# Design review: a minibinder for a Medicago acyl-CoA N-acyltransferase

The starting design is a 77-residue helical minibinder that lies with its second helix across the target, an acyl-CoA N-acyltransferase (NAT) superfamily protein from Medicago truncatula.

Target sequence: MANIVGSGSPMIVWNEGTKRFETEDKKAYLEYVLRDNGKVLDLVHTFVPPSKRGLGLASHLTLAAFNHATSHSLSVIPTCSYISETFLPKNPSWNSVVYKESGQSHI

Starting binder sequence: QNLTPLERMVAMLRVAVELIASDDPGDREDGIFAQEEADYLAREHLREHGADSEADRRNVAEYMRLRAEFRRKLRAQ

This is the structural model for those sequences.
């Protein structure tokens, strides 16, 4: 199997058991909590150890979570400050997936 | 001597504010993750214990001040 060097994203695995999107070695991850009966993906904590910095892993973890949300018709809450204050300002098109609490509720 | 959880979070955020202001991209990245870790610990502590003591309320106020400073410096980049 040929690996695509320089153009491939790091392999990010969705681990439903630990509620994380994580690298294969599990050392960097994005932790979530499901809310609203499983319809909302609350992204609560991003961890990238110093040894894995400089590789764009937090961005890749976040993209994996947003793509997952899109594929499963979920909304995202960007509780993690990396996502709310760094990722989303640099990638504003992803704001369309962010949970909106004031929907069309008439009550 | 030993810092309480909220005191540790304030100390961590002070470091993050200095790192985010650095000319070194590695320092700035370290600052971003120090700030995220501090926020996570703060949220977990407050969810579990609240902020009932006078010391806790002072630490939360200082944390919020530092967080605003961190955001301002992050956006200045």
């Amino acid at each position: 199997m040929a690996n695509i060097v320089g153009s491939g994203s790091p392999m990010i695995v969705w681990n439903e058991g630990t509620k994380r999107f994580e690298t294969e070695d599990k050392k960097a991850y994005l932790e979530y909590v499901l809310r609203d009966n499983g319809k909302v993906l609350d992204l609560v904590h991003t961890f990238v150890p110093p040894s894995k910095r400089g590789l764009g892993l937090a961005s890749h973890l976040t993209l994996a979570a947003f793509n997952h949300a899109t594929s499963h018709s979920l909304s995202v809450i960007p509780t993690c400050s990396y996502i709310s204050e760094t990722f989303l300002p640099k990638n504003p098109s992803w704001n369309s997936v962010v949970y909106k609490e004031s929907g069309q509720s008439h009550i | 001597q030993n810092l309480t959880p909220l005191e540790r979070m304030v100390a961590m955020l002070r470091v993050a504010v200095e790192l985010i202001a650095s000319d070194d991209p590695g320092d700035r990245e370290d600052g971003i993750f120090a700030q995220e870790e501090a926020d996570y610990l703060a949220r977990e502590h407050l969810r579990e214990h609240g902020a009932d003591s006078e010391a806790d309320r002072r630490n939360v106020a200082e944390y919020m001040r530092l967080r605003a400073e961190f955001r301002r410096k992050l956006r200045a980049q």

At one end of helix 2, binder Glu29 and Asp30 engage the target loop containing Arg53 and Gly54, while binder Phe33 nestles among target Val48, Arg53 and Ala58. In the middle, binder Glu36 hydrogen-bonds to target His45 and to the backbone of target Thr46 and Ser81. Farther along, binder Glu37, Tyr40 and Arg43 meet the target strand carrying Val44 and His45. From helix 3, binder Arg67, Arg71 and Leu74 gather around target Glu85.

Nothing here is measured: the structures are predicted, and the effect of each mutation is inferred from a model's assessment of the interface. Each trial is compared with the parent, the best design up to that point. Mutations always refer to the binder.

## Trial 1: E54A + A68E

Glu54 and Ala68 both sit on helix 3, and neither has a stable contact with the target. The pair is predicted to be helpful, and this variant becomes the parent.

The new residues also stay clear of the target, so contacts do not explain the gain. Moving a negative charge along the helix may affect the binder's own stability or electrostatics.

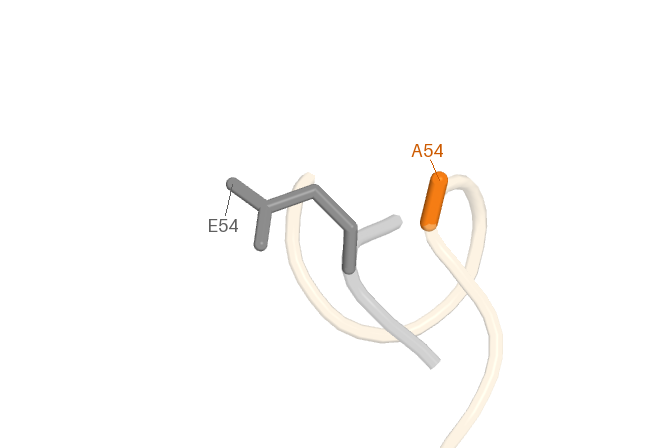
E54A, with no target residue near enough to draw; in the close-ups, old side chains are gray, new ones orange and target residues blue. Throughout, dashed lines are the polar contacts of just the one model drawn; the text follows the consensus of the predictions, so the two can differ.

## Trial 2: E29P + D30E

On helix 2, Glu29 rests against target Arg53 and hydrogen-bonds to the backbone of target Gly54, while Asp30 forms a salt bridge with the same arginine. The modelled interface deteriorates sharply.

The variant cannot be placed reliably on the target. Proline lacks glutamate's hydrogen-bonding side chain and constrains the backbone, and Glu30 keeps its charge but holds it farther out. Either could upset the grip on this loop.

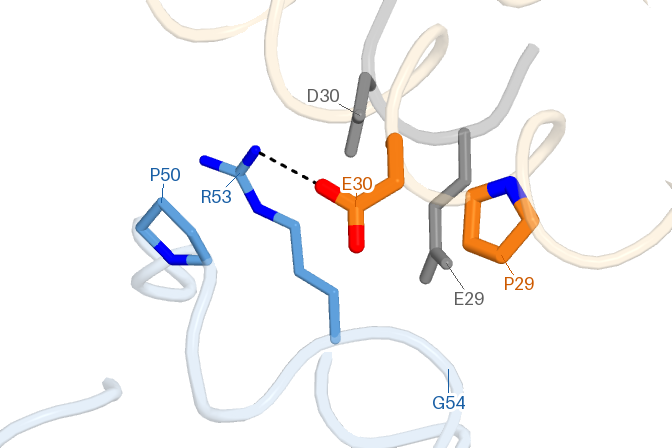
E29P and D30E beside target Pro50, Arg53 and Gly54.

## Trial 3: F33Y + E36Y

Phe33 fills the space among target Val48, Arg53 and Ala58. One turn away, Glu36 hydrogen-bonds to target His45 and lies against that residue and target Cys80. Placing tyrosine at both positions is predicted to be very harmful.

No dependable binding mode emerges. Tyr33 brings a hydroxyl to a largely nonpolar patch, and Tyr36 replaces a flexible acid with a bulky ring, but their effects cannot be separated.

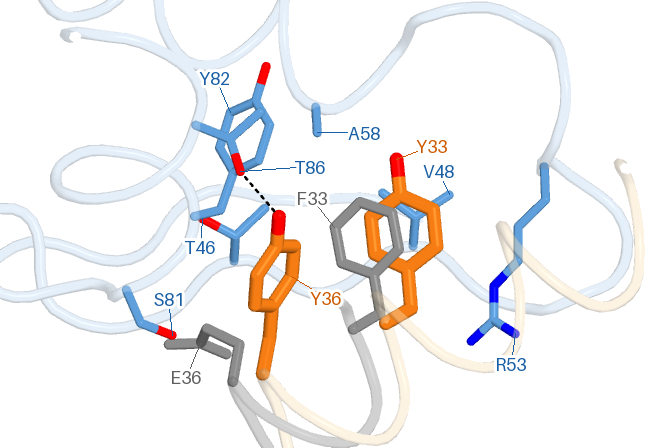
F33Y and E36Y with target Thr46, Val48, Arg53, Ala58, Ser81, Tyr82 and Thr86.

## Trial 4: I32K + E36Y

Ile32, on helix 2, leans against target Tyr82, and Glu36 contacts target His45 and Cys80. With these mutations, the modelled interface becomes much poorer.

Lys32 finds no lasting partner. Tyr36 lies against target Ser81 and Tyr82 without the hydrogen bond to His45, and binder Leu74 loses touch with target Glu85. Aromatic packing seems a poor substitute for the glutamate's polar contact, although the change at position 32 may share the cost.

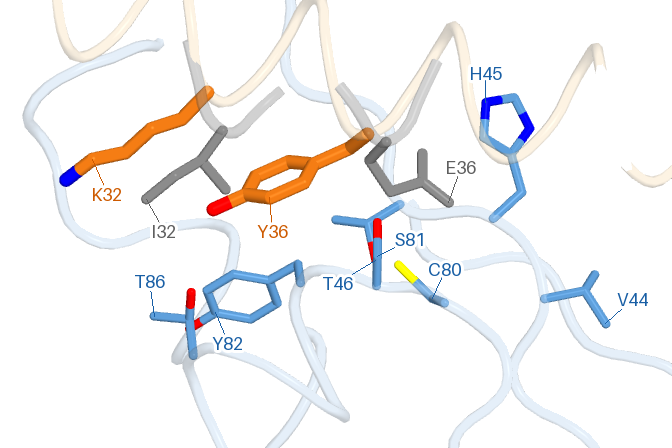
I32K and E36Y among target Val44, His45, Thr46, Cys80, Ser81, Tyr82 and Thr86.

## Trial 5: I32A + Q35M

Ile32 touches target Tyr82, and nearby Gln35 hydrogen-bonds to target Ser81. This combination is predicted to be harmful.

Ala32 no longer reaches the tyrosine, and Met35 touches the serine without hydrogen-bonding to it. The decline plausibly reflects lost nonpolar surface, the lack of a polar group at position 35, or both.

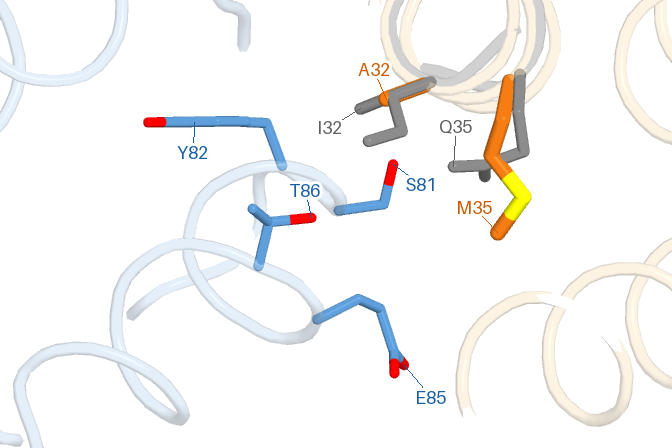
I32A and Q35M near target Ser81, Tyr82, Glu85 and Thr86.

## Trial 6: Q35R + E44R

Gln35 hydrogen-bonds to target Ser81, whereas binder Glu44, later in helix 2, has no regular target partner. The modelled interface improves, and both arginines are carried forward into the new parent.

Arg35 lies along target Ser81 and extends to a salt bridge with target Glu85. Like methionine it gives up the original hydrogen bond, but it offers a complementary charge in return. That is a likely source of the gain, though binder Arg44, which makes no stable contact, could contribute indirectly.

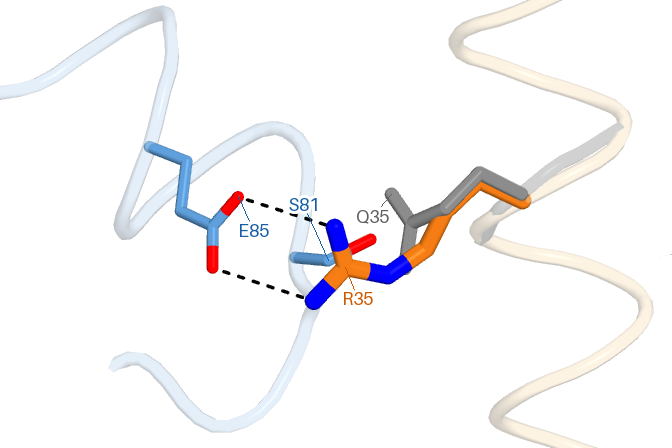
Q35R alongside target Ser81 and Glu85.

## Trial 7: A42V + H49Y

Ala42 and His49 lie in the later part of helix 2, neither in steady contact with the target. Enlarging both is predicted to be harmful.

Val42 only grazes target Ile107, and Tyr49 finds no partner. Binder Glu36 and Asp39 gain hydrogen bonds to the target's Thr46 backbone and Ser81, respectively, while binder Arg71 stops resting against target Glu85. These mixed changes give no clear explanation, though a β-branched valine may suit the helix less well than alanine.

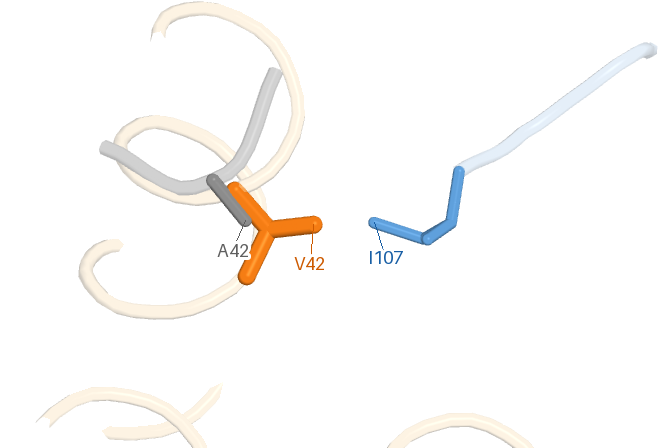
A42V near target Ile107.

## Trial 8: A42I + R71H

Ala42 has no target partner, while Arg71 on helix 3 lies against target Glu85 and forms a salt bridge with it. Here the modelled interface deteriorates severely.

Ile42 makes no lasting contact, His71 merely brushes target Glu85, and binder Leu74 loses that residue too. New hydrogen bonds from binder Arg35, Glu36 and Asp39 do not compensate. Histidine is shorter than arginine and mostly uncharged, which probably loosens helix 3's hold, and another β-branched residue at position 42 may add to the cost.

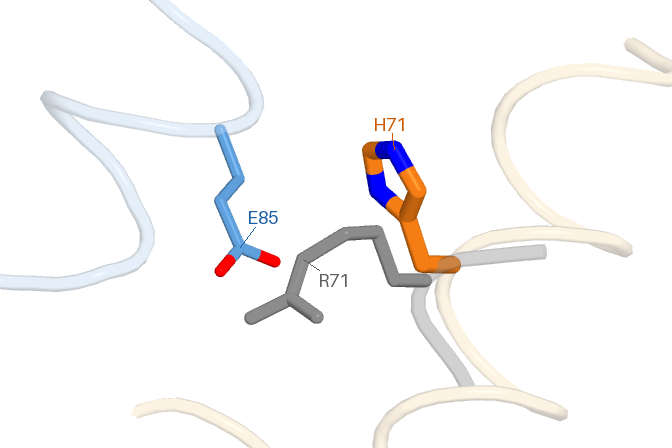
R71H opposite target Glu85.

## Trial 9: E37Q + Y63W

Glu37 on helix 2 hydrogen-bonds to target His45, and Tyr63 on helix 3 has no consistent target contact. The prediction is that this pair is very harmful.

The model cannot settle on a placement. Glutamine preserves glutamate's shape but not its charge, which may matter beside the histidine. Alternatively, the larger tryptophan may disturb the binder's own packing.

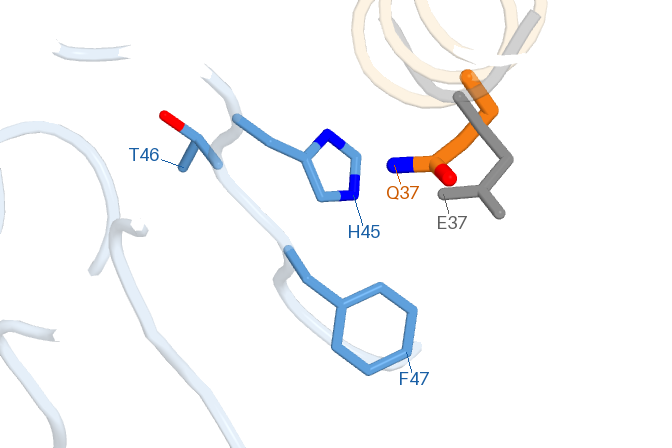
E37Q, overlaid on the parent's pose, with target His45, Thr46 and Phe47.

## Trial 10: E29D + Y40L

These residues sit at opposite ends of helix 2's contact surface: Glu29 meets target Arg53 and Gly54, and Tyr40 lies against target His45. The modelled interface is far poorer than the parent's.

The variant's position is too uncertain for contacts to be read. Aspartate may be too short to reach the target's Gly54 backbone, and leucine offers no flat ring to the histidine.

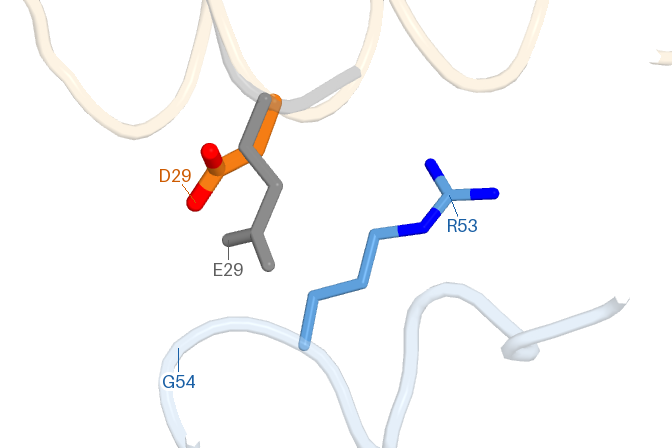
E29D, superimposed on the parent's pose, beside target Arg53 and Gly54.

## Trial 11: F33Y + E36Y

The mutations of trial 3 return on a parent that now carries Arg35 and Arg44. Phe33 still contacts target Val48, Arg53 and Ala58, while Glu36 hydrogen-bonds to target His45 and Ser81 and touches target Cys80. The pair is again predicted to be strongly harmful.

This time the binder docks in a shifted position. Tyr33 keeps the phenylalanine's partners, but Tyr36 moves against target Ser81 and Tyr82 and hydrogen-bonds to target Thr86. Binder Asp39 and Arg43 gain contacts, while binder Ile32, Arg35 and Arg71 lose packing. Together with trial 4, this suggests that a ring at position 36 fits poorly.

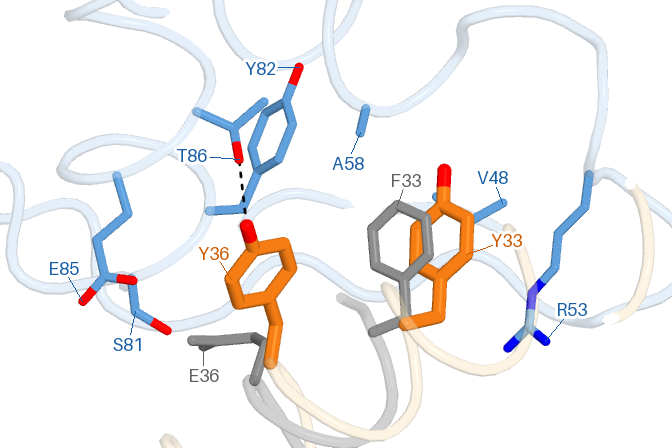
F33Y and E36Y with target Val48, Arg53, Ala58, Ser81, Tyr82, Glu85 and Thr86.

## Trial 12: I32A + E36D

Ile32 rests on target Tyr82, and Glu36 spans target His45, Cys80 and Ser81. When both are shortened, the modelled interface deteriorates greatly.

No reliable complex is predicted. I32A also appears in trial 5, where the binder stays docked, so suspicion falls on Asp36, although the parents and accompanying mutations differ. Position 36 seems to need glutamate's reach as well as its charge.

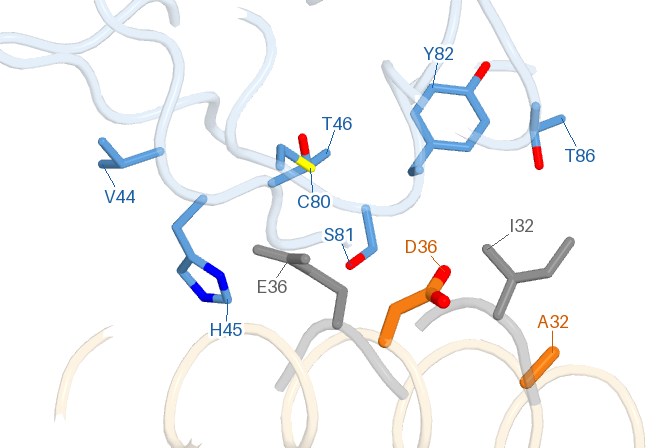
I32A and E36D among target Val44, His45, Thr46, Cys80, Ser81, Tyr82 and Thr86.

## Trial 13: I32V + Y40M

Ile32 and Tyr40 lie against target Tyr82 and His45, respectively. Their replacement is predicted to do substantial harm.

The docking becomes uncertain. Valine removes only a little bulk, whereas methionine removes an aromatic ring. As in trial 10, losing the ring beside target His45 is a plausible cause, though neither trial isolates it.

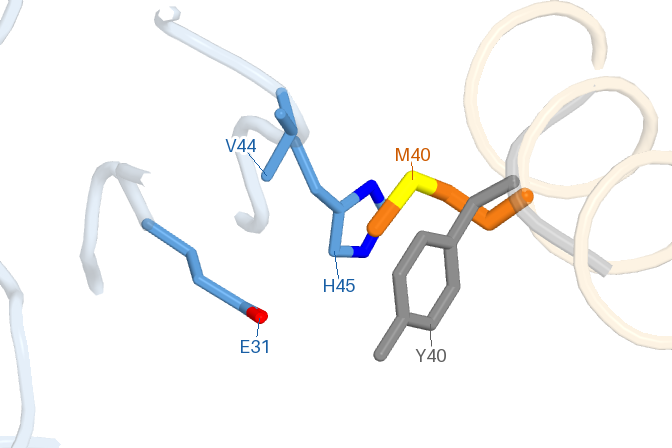
Y40M, laid over the parent's pose, near target Glu31, Val44 and His45.

## Trial 14: R43W + R67K

Arg43 on helix 2 rests against target Thr79, and Arg67 on helix 3 has no stable target contact in this parent. The result is a large deterioration in the modelled interface.

Neither Trp43 nor Lys67 holds a contact, and binder Glu36 loses its hydrogen bonds to target Ser81. A rigid indole may be unable to follow the target surface as arginine does, with effects that spread to the centre of the interface. The lysine's share is unknown.

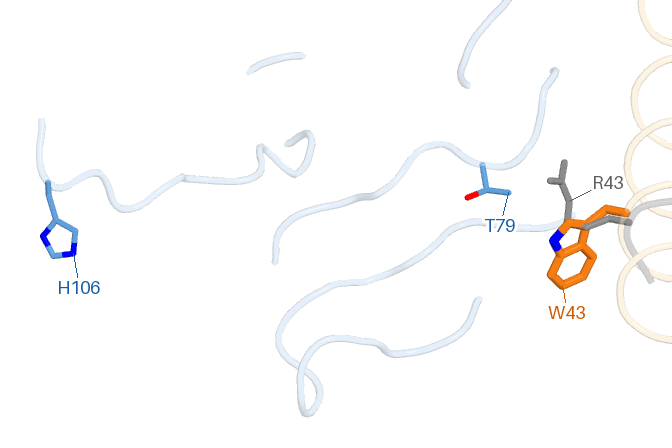
R43W near target Thr79 and His106.

## Trial 15: F33W + R43V

Phe33 sits among target Val48, Arg53 and Ala58, and Arg43 touches target Thr79. These mutations are predicted to be highly harmful.

The model finds no convincing arrangement of the two proteins. Tryptophan may be too large for the space phenylalanine occupies, while valine lacks arginine's length and polar tip.

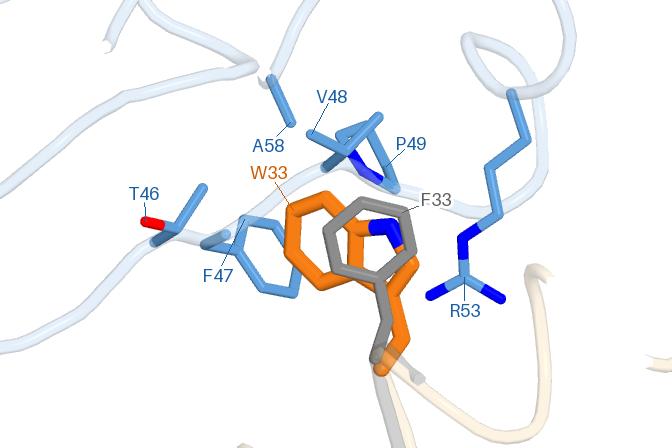
F33W, placed on the parent's pose, with target Thr46, Phe47, Val48, Pro49, Arg53 and Ala58.

## Trial 16: E29Q + R35K

Glu29 contacts target Arg53 and the Gly54 backbone, while Arg35 lies along target Ser81 and pairs with target Glu85. Both substitutions are chemically conservative, and the modelled interface deteriorates steeply.

Gln29 keeps the backbone hydrogen bond but leaves Arg53, and Lys35 keeps the salt bridge but leaves Ser81. Binder Ile32 loses target Tyr82, and binder Glu36 loses a hydrogen bond to target Ser81, although binder Glu36, Asp39 and Arg67 gain other polar contacts. The negative charge at position 29 or arginine's broader tip at position 35 probably supplies something these substitutes lack.

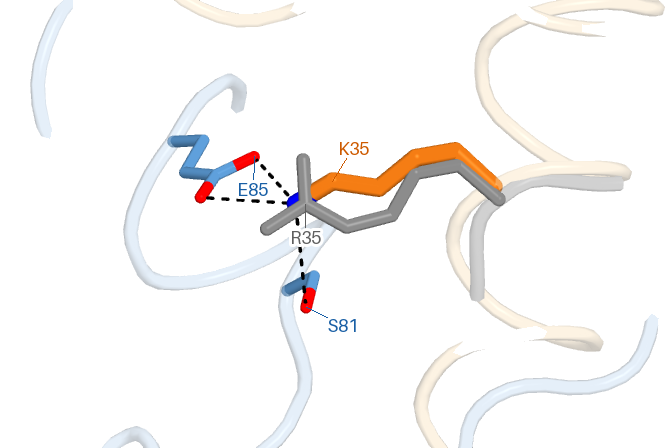
R35K beside target Ser81 and Glu85.

## Trial 17: L46A + R67D

Neither Leu46 on helix 2 nor Arg67 on helix 3 holds a steady target contact in the parent. Changing them is predicted to be harmful.

The replacements make no contacts either, and binder Glu36 gains a hydrogen bond to the target's Thr46 backbone, so the contacts leave the decline unexplained. Arg67 pairs with target Glu85 in some other models, which suggests that an aspartate there could be repelled. Losing the leucine might also weaken the binder's own packing.

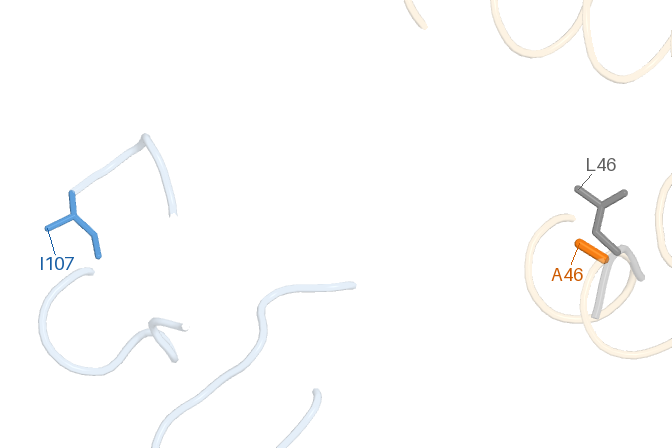
L46A near target Ile107.

## Trial 18: A34E + D52S

Ala34 on helix 2 and Asp52 in the loop that follows have no consistent target partners. The modelled interface improves, and this variant replaces the parent.

Glu34 and Ser52 make no stable contacts themselves, so their effect appears indirect. Binder Glu36 leaves target His45 and gains hydrogen bonds to the backbone of target Thr46 and Tyr82. Binder Asp39 gains one to target Ser81, and binder Ile32 leaves Tyr82. Better seating of helix 2 is possible, but some of these gains also appear in poorer variants, so they are not a sufficient explanation.

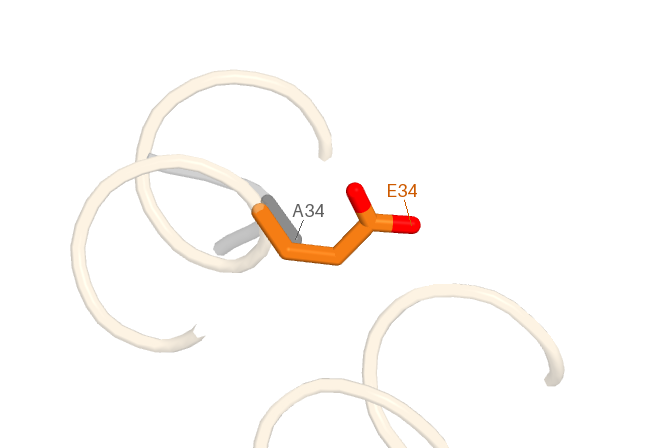
A34E, with no target residue close enough to be drawn.

## The final design

The best design is that of trial 18, carrying A34E + Q35R + E44R + D52S + E54A + A68E. Its interface is predicted with confidence and is far better than the starting one. Of the mutated residues, only Arg35 contacts the target steadily.

Final binder sequence: QNLTPLERMVAMLRVAVELIASDDPGDREDGIFEREEADYLARRHLREHGASSAADRRNVAEYMRLREEFRRKLRAQ

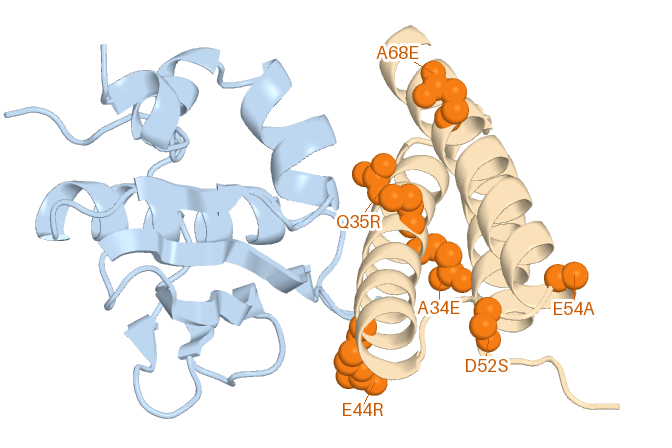
The whole final complex, with the target in pale blue, the binder in pale orange and side chains that differ from the start as orange spheres.

## What this target wants from a binder

Every trial pairs mutations, so preferences at single positions remain inferences. The predictions favor a helix centred on a glutamate at binder position 36, long enough to hydrogen-bond to the backbone of target Thr46, Ser81 and Tyr82, with binder Asp39 also engaging Ser81. Toward the target's Arg53 loop, they favor Glu29 and Asp30, with Phe33 against target Val48, Arg53 and Ala58. At target His45, they favor an acid at position 37 and an aromatic ring at position 40, followed by Arg43 reaching target Thr79 and the Val44 backbone.

Around target Glu85, the predictions favor long, positively charged side chains: binder Arg35, Arg67 and Arg71, with Leu74 packed alongside. Ile32 is worth retaining, since every variant replacing it fares worse, although the final model lacks its contact with target Tyr82.

The predictions argue against tyrosine or aspartate at position 36, larger rings at 33, β-branched residues at 42, and shortening or neutralizing the charged contact residues. Even conservative swaps within the interface accompany large predicted losses, while the gains come from adding a charge complementary to target Glu85 and from changes outside the contact surface.